Side-chain swaps in an antibody against a NERD domain-containing protein

The target, a NERD domain-containing protein from Paenibacillaceae: MERLADWLKRELKLDTVRFVERQTHGHLLRGNVQGRDIDLLVISSGHVWVKHPAARSWSTTGIYVPERVGF

The starting antibody Fv: VH: QVQLVQSGAEVKKPGASVKVSCKASGYTYTSYILSWVRQAPGQGIEWMGWIHLSDGTTNYAQKVQGRVTMTTDRSTSTAYMDLRSLRSDDTAVYYCARIVLDLLLLLDGGDGKFVWGQGTTVTVSS VL: DVVMTQSPLSLPVTLGQPASISCRSSQSLVHGDGFSYLNWFQQRPGQSPRRLIYKTSNRDSGVPDRFSGSGSGTDFTLKISRVEAEDVGFYYCMQDVEGPYTFGGGTKVEIK

Co-folded model of the target and the binder:
Amino acid sequence: MERLADWLKRELKLDTVRFVERQTHGHLLRGNVQGRDIDLLVISSGHVWVKHPAARSWSTTGIYVPERVGF
Amino acid sequence: QVQLVQSGAEVKKPGASVKVSCKASGYTYTSYILSWVRQAPGQGIEWMGWIHLSDGTTNYAQKVQGRVTMTTDRSTSTAYMDLRSLRSDDTAVYYCARIVLDLLLLLDGGDGKFVWGQGTTVTVSS
Amino acid sequence: DVVMTQSPLSLPVTLGQPASISCRSSQSLVHGDGFSYLNWFQQRPGQSPRRLIYKTSNRDSGVPDRFSGSGSGTDFTLKISRVEAEDVGFYYCMQDVEGPYTFGGGTKVEIK
């Protein structure tokens, strides 16, 4: 999980990223950019989704985590 | 505003190669998947492949596997699609397209955008 | 890959009348959040495609309200309530729930 969080932090240029929990649909992480929280979801294909923590739907980033990162 | 600017039209003979460029401007945020598609005259869009701009990983459509190479040059924010061994049925308009996400804009209620290049006409005729 | 099937392939329409385009996917486009991630694009003659609708029913910025999207899961519809001359061109559905992102074959809208 640390490798995934570190990769996402660099790729999305976030100030911080931490693992939150494994959900049915993937790994949930919490990031922060300029003092604002953002939810991140990485599903089994490596597809990265983001949202405002209060939002009800996800937005695609178009980013896929490389297999070499492992998650 | 994010724009994708493609190289100019090309006329080629069968057996030649073509290299189409796609230069991004206004990109200041995250790396994205860049897709290449084409559209033959009077027909719909056909997907050709994609490249992950962060590490150069590619995935090509089976129909063009072995004839296409997609690459990126980060220093110039330019991606390339090289199609070899051209045939008359490769005559098409070629497009690059990508999702652009501004995380701060998303947090203010915006959404990601799917941005297209202007297209590059490639004509293959003897 | 997710196969996207559009119908009709050609849609001759009368100005001022409604038009409807169907799209079916080979597998569910529902994300874990319950939303279906189906987009509609318009391609006017000689132009690049532009997005009209995202997440099934949300109009993109600057899209006239005569365009509406509906559906869920695997079955989706784009409607134009009153066709105008500028609506001529190709229309594509596209899924962005799972890579590679795939398009329908297109529907050519033309004035009869």
């Amino acid at each position: 999980m640390e490798r995934l969080a570190d990769w996402l932090k660099r790729e999305l240029k976030l100030d911080t990223v931490r693992f939150v929990e494994r959900q049915t649909h993937g790994h949930l992480l919490r990031g922060n950019v300029q003092g604002r929280d953002i939810d991140l979801l990485v599903i089994s294909s490596g597809h990265v989704w983001v949202k405002h923590p209060a939002a009800r739907s996800w937005s695609t980033t178009g980013i896929y985590v490389p297999e070499r990162v492992g998650f | 505003q994010v724009q994708l600017v493609q190289s100019g039209a090309e006329v080629k003979k069968p057996g030649a190669s073509v290299k189409v460029s796609c230069k991004a401007s206004g990109y200041t945020y995250t790396s994205y998947i860049l897709s290449w598609v084409r559209q033959a005259p009077g027909q719909g869009i056909e997907w050709m492949g994609w490249i992950h701009l962060s590490d150069g990983t590619t995935n090509y459509a089976q129909k063009v596997q072995g004839r296409v190479t997609m690459t990126t040059d980060r220093s110039t924010s330019t991606a390339y699609m090289d199609l070899r061994s051209l045939r008359s049925d490769d005559t098409a308009v070629y497009y690059c397209a990508r999702i652009v996400l501004d995380l701060l804009l998303l947090l203010d209620g915006g959404d990601g955008k799917f941005v297209w290049g202007q297209g590059t006409t490639v004509t293959v005729s003897s | 890959d997710v196969v996207m099937t559009q119908s009709p392939l050609s849609l001759p329409v009368t100005l001022g009348q409604p038009a409807s385009i169907s799209c079916r996917s080979s597998q569910s486009l529902v994300h874990g959040d319950g939303f279906s991630y189906l987009n509609w694009f318009q391609q006017r003659p000689g132009q690049s495609p532009r997005r009209l609708i995202y997440k099934t029913s949300n109009r993109d910025s600057g899209v006239p309200d005569r365009f509406s999207g509906s559906g869920s899961g695997t079955d989706f519809t784009l409607k134009i309530s009153r066709v105008e001359a500028e609506d001529v061109g190709f229309y594509y559905c596209m899924q962005d729930v799972e890579g590679p992102y795939t398009f329908g074959g297109g529907t050519k809208v033309e004035i009869k």

The site includes the target's Ser57–Tyr64 loop, neighbouring strands and helical Glu11. Residues are numbered sequentially along each chain. All structures and binding effects are computed, not measured, and may be mistaken. Each mutant is compared with the baseline, the best design so far.

1. Heavy-chain Asp111, in CDR-H3, hydrogen-bonds to the target's Ser59. Is it true that Asp111→Asn would leave binding unaffected? Result: No, predicted binding drops. The mutant cannot be placed reliably, so its contacts are unknown. A neutral amide may accept serine's hydrogen bond less well than a carboxylate.

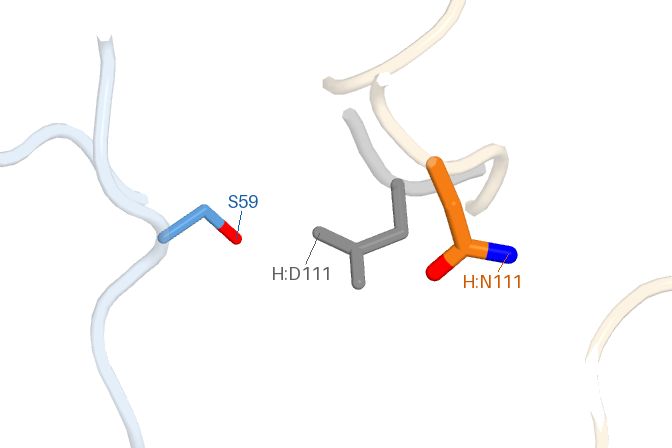
Heavy-chain Asp111→Asn beside Ser59, with the old side chain gray, the new one orange and the target blue. Only one of the repeated predictions is pictured each time, with dashes for its possible hydrogen bonds; the discussion ignores those that don't recur across predictions.

2. Heavy-chain Leu104, in CDR-H3, rests against the target's Val33 and Gln34. Is binding enhanced by Leu104→Val? Result: No, it is predicted to diminish. The pose is uncertain, but valine may be too short to reach these partners.

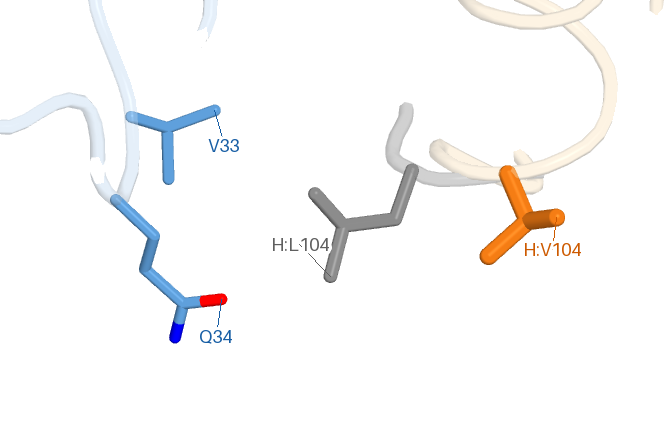
Heavy-chain Leu104→Val with target Val33 and Gln34.

3. Light-chain Tyr101, in CDR-L3, lies against the target's His47 and hydrogen-bonds to it. Would adopting Tyr101→Arg improve our hit? Result: No, it is a large predicted setback. No dependable pose emerges. A flexible, charged side chain probably cannot replace the ring's fit against histidine.

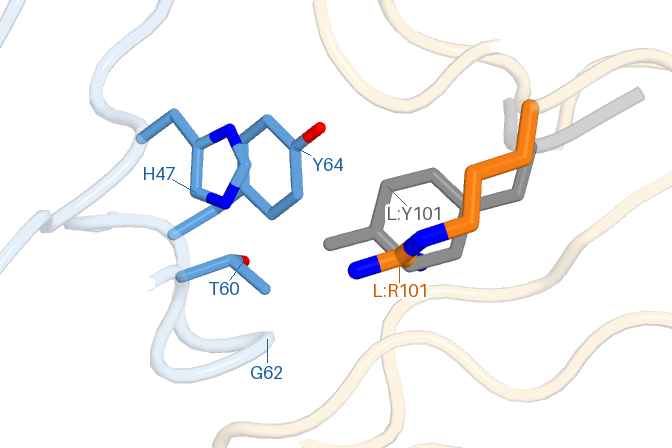
Light-chain Tyr101→Arg with target His47, Thr60, Gly62 and Tyr64.

4. Light-chain Phe35, in CDR-L1, contacts the target's Ser57. Would Phe35→Val leave binding unaffected? Result: Yes, essentially unaffected in the prediction, and the baseline stays. Valine only grazes Ser57, suggesting that the ring's contact with this small polar residue contributes little.

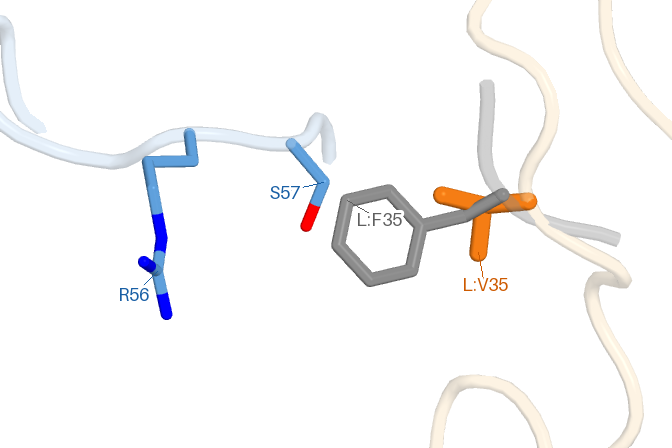
Light-chain Phe35→Val with target Arg56 and Ser57.

5. Light-chain Gly99, in CDR-L3, hydrogen-bonds through its backbone to the target's Tyr64. Does Gly99→Glu enhance binding? Result: No, predicted binding is greatly diminished. The mutant's placement is unreliable. The loop may need glycine's flexibility or lack room for a charged side chain.

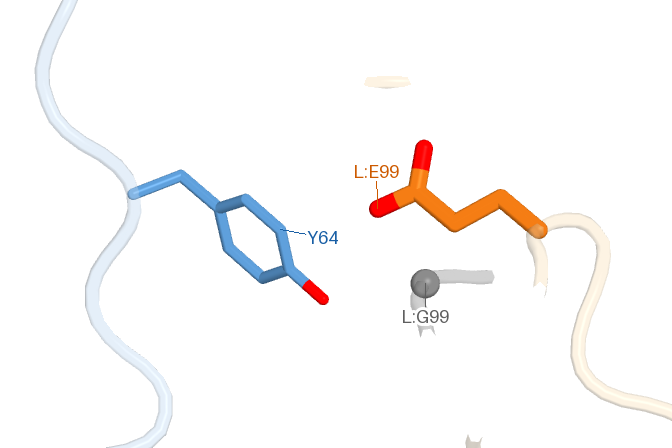
Light-chain Gly99→Glu, laid onto the earlier design's pose, with target Tyr64.

6. Light-chain Gly32, in CDR-L1, only brushes the target's His25. Would adopting Gly32→Val improve our hit? Result: Yes, a predicted improvement, and this mutant becomes the baseline. Valine settles against His25, probably filling space that glycine leaves empty.

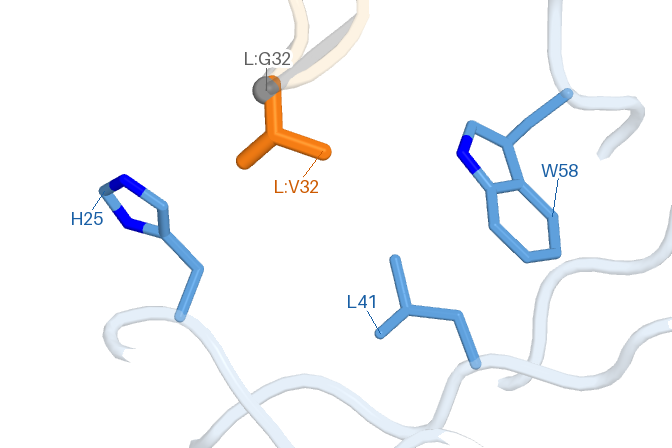
Light-chain Gly32→Val with target His25, Leu41 and Trp58.

7. Heavy-chain Tyr32, in CDR-H1, leans on the target's Ile63. Is it true that Tyr32→Trp would leave binding unaffected? Result: No, computed binding drops. Tryptophan keeps Ile63 and adds packing and a hydrogen bond with the target's Glu11. However, the target's Gly62 loses its backbone hydrogen bond with heavy-chain Ile33 and its contact with heavy-chain Ile99. The larger ring seems to cost its neighbours more than it gains.

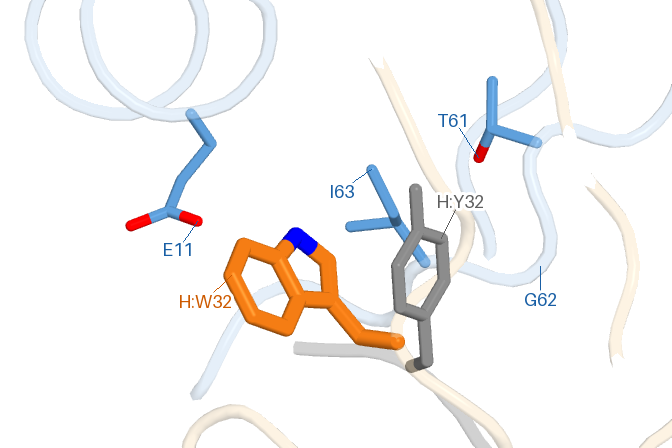
Heavy-chain Tyr32→Trp with target Glu11, Gly62 and Ile63.

8. Light-chain Tyr37, in CDR-L1, nestles against the target's Trp49 and Trp58 and hydrogen-bonds to the Trp58 backbone. Is binding enhanced by Tyr37→Arg? Result: No, it is predicted to fall sharply. Arginine keeps the hydrogen bond and the Trp49 contact but loses the packing against Trp58, while contacts elsewhere with the target's Gln34, Val50 and Ser57 lapse. The hydrogen bond alone appears insufficient without a well-fitted ring.

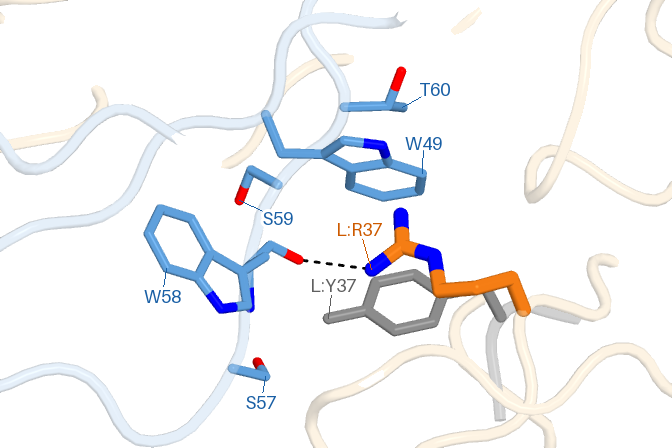
Light-chain Tyr37→Arg with target Trp49 and Trp58.

9. Heavy-chain Leu107, in CDR-H3, sits among the target's Arg36, Ile38 and His52, its backbone hydrogen-bonded to Arg36. Would switching to Leu107→Ile improve our hit? Result: No, a predicted setback. Isoleucine loses these contacts and merely skims the target's Ser59, although heavy-chain Leu106 gains the target's Val50. Branching nearer the backbone may reshape the loop.

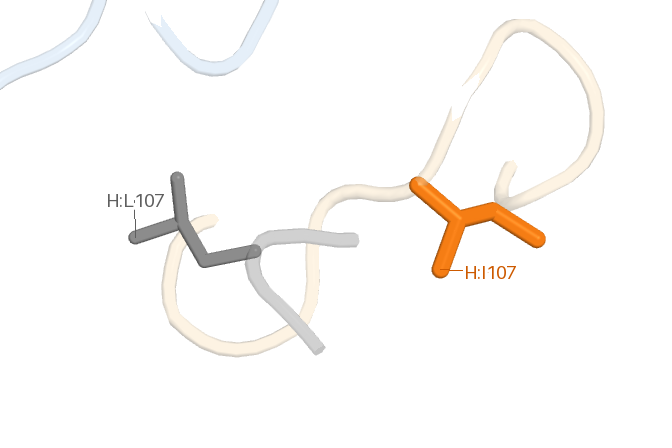
Heavy-chain Leu107→Ile, with the old binder laid onto the new pose and no target residue close enough to draw.

10. Heavy-chain Leu106, in CDR-H3, lies against the target's Lys51. Would Leu106→Asn leave binding unaffected? Result: No, modelled binding drops steeply. Asparagine leaves Lys51 and hardly reaches the target's Arg36. Heavy-chain Leu107 loses its hold on Arg36, whose hydrogen bond passes to the heavy-chain Leu104 backbone. Leucine's nonpolar contact, probably with lysine's hydrocarbon stem, may keep the loop aligned.

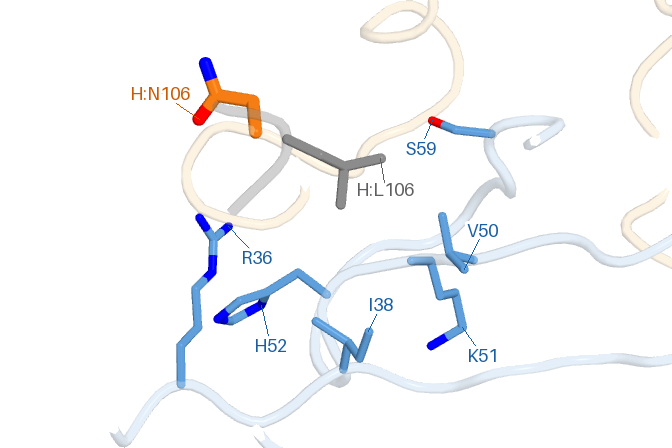
Heavy-chain Leu106→Asn with target Arg36 and Lys51.

11. Heavy-chain Gly112, in CDR-H3, has no lasting contact with the target. Does Gly112→Pro enhance binding? Result: Yes, predicted binding is enhanced, and the swap joins light-chain Val32 in the baseline. Proline meets the target's Ser59. Light-chain Val97 gains contact with the target's Trp49, and the target's Thr60 trades a hydrogen bond with light-chain Tyr101 for one with the light-chain Asp96 backbone. Proline may also stiffen the loop in a useful shape.

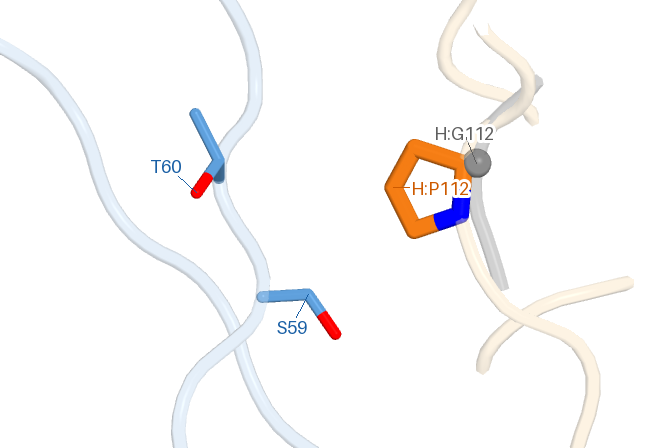
Heavy-chain Gly112→Pro with target Ser59 and Thr60.

12. Light-chain Tyr37 still contacts the target's Trp49 and Trp58 and hydrogen-bonds to the latter's backbone. Would adopting Tyr37→Trp improve our hit? Result: No, a major predicted setback. Tryptophan touches both residues, plus the target's Ser59 and Thr60, but forfeits the hydrogen bond. Light-chain Asp96 loses its bond to Thr60, and light-chain Tyr101 parts from the target's His47. Taken with the arginine mutant, this suggests that both tyrosine's ring size and its hydroxyl matter.

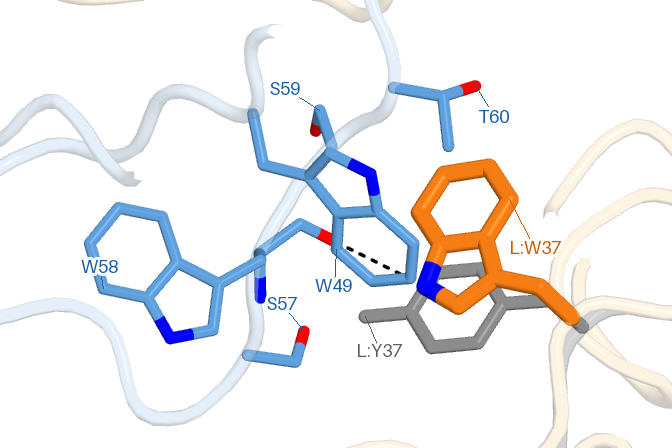
Light-chain Tyr37→Trp with target Trp49, Trp58, Ser59 and Thr60.

13. Light-chain His31, in CDR-L1, also rests against the target's Trp49 and Trp58. Is it true that His31→Phe would leave binding unaffected? Result: No, predicted binding rises, and the swap is carried into the baseline. Phenylalanine keeps both tryptophans and also reaches the target's Leu41 and Ile43. A nonpolar ring probably suits this hydrophobic patch better than polar histidine.

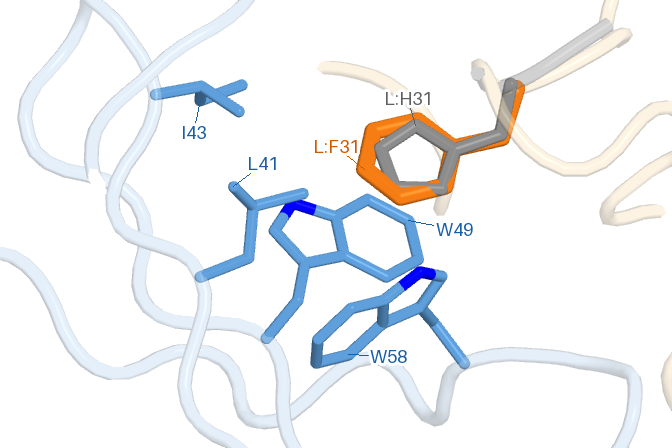
Light-chain His31→Phe with target Leu41, Ile43, Trp49 and Trp58.

14. Heavy-chain His52, in CDR-H2, lies against the target's Tyr64. Is binding enhanced by His52→Ile? Result: No, it is computed to be essentially unaltered, and histidine stays. Isoleucine makes the same contact, so simple packing may suffice here.

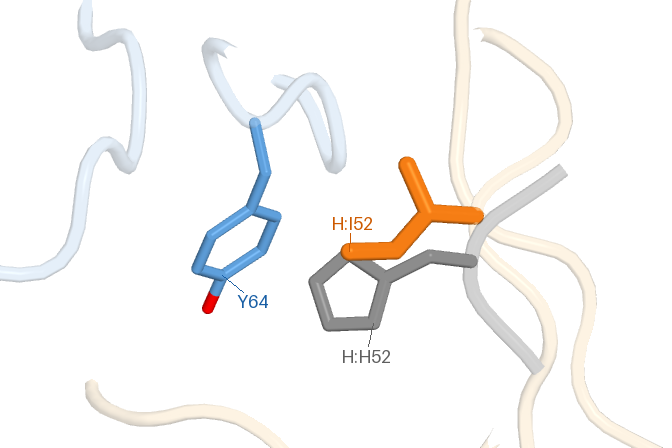
Heavy-chain His52→Ile with target Tyr64.

15. Light-chain Tyr101 hydrogen-bonds to the target's His47 and, in this baseline, packs against His47, Thr60 and Gly62. Would switching to Tyr101→Pro improve our hit? Result: No, a severe predicted setback. Proline keeps no stable target contact, and new bonds elsewhere, including a salt bridge between heavy-chain Asp55 and the target's Arg68, do not compensate. As with arginine, losing the hydroxyl-bearing ring is the likely cause.

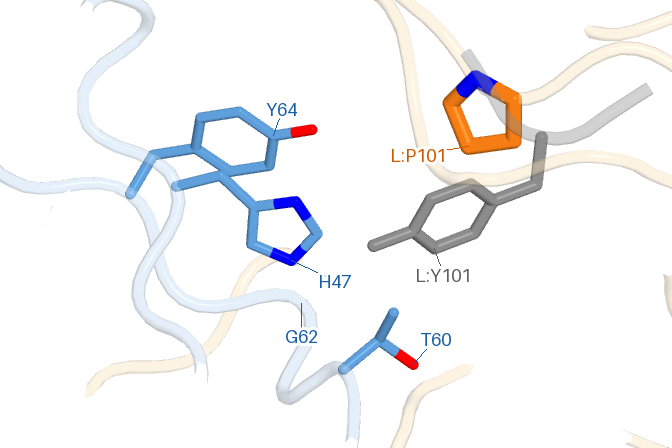
Light-chain Tyr101→Pro with target His47, Thr60, Gly62 and Tyr64.

The best design combines light-chain Gly32→Val and His31→Phe with heavy-chain Gly112→Pro. It is predicted to bind far better than the start, through a confidently modelled interface.

Its sequence: VH: QVQLVQSGAEVKKPGASVKVSCKASGYTYTSYILSWVRQAPGQGIEWMGWIHLSDGTTNYAQKVQGRVTMTTDRSTSTAYMDLRSLRSDDTAVYYCARIVLDLLLLLDGGDPKFVWGQGTTVTVSS VL: DVVMTQSPLSLPVTLGQPASISCRSSQSLVFVDGFSYLNWFQQRPGQSPRRLIYKTSNRDSGVPDRFSGSGSGTDFTLKISRVEAEDVGFYYCMQDVEGPYTFGGGTKVEIK

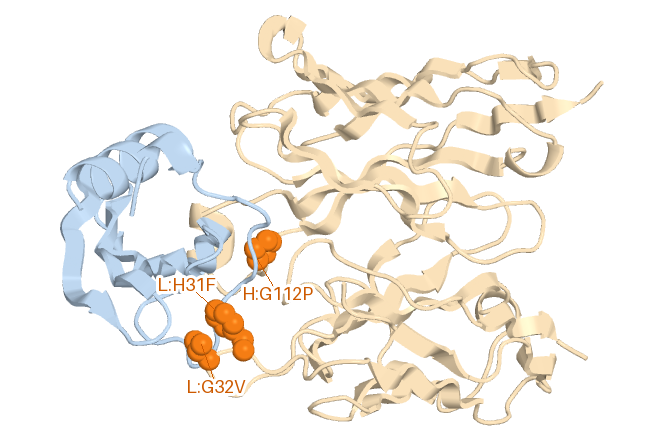
The final complex, with the target pale blue, the binder pale orange and the changed side chains as orange spheres.

What does this target want? On the light chain, the predictions favor Phe31 for the hydrophobic patch of target Leu41, Ile43, Trp49 and Trp58, and a small nonpolar Val32 against target His25. They favor tyrosines that both pack and hydrogen-bond, at 37 for target Trp58 and at 101 for target His47, with glycine at 99 beside target Tyr64.

On the heavy chain, they favor leucines at 104, 106 and 107 along the target's strands, Asp111 and Pro112 at target Ser59, and Tyr32 against target Ile63. Light-chain 35 and heavy-chain 52 appear more tolerant, though each is tested only once.

The predictions argue against shortening or rebranching those leucines, neutralizing heavy-chain Asp111, and putting charged residues at light-chain 37, 99 or 101 or proline at 101. They also discourage enlarging heavy-chain Tyr32 or light-chain Tyr37 to tryptophan, where added contacts come at the expense of existing hydrogen bonds.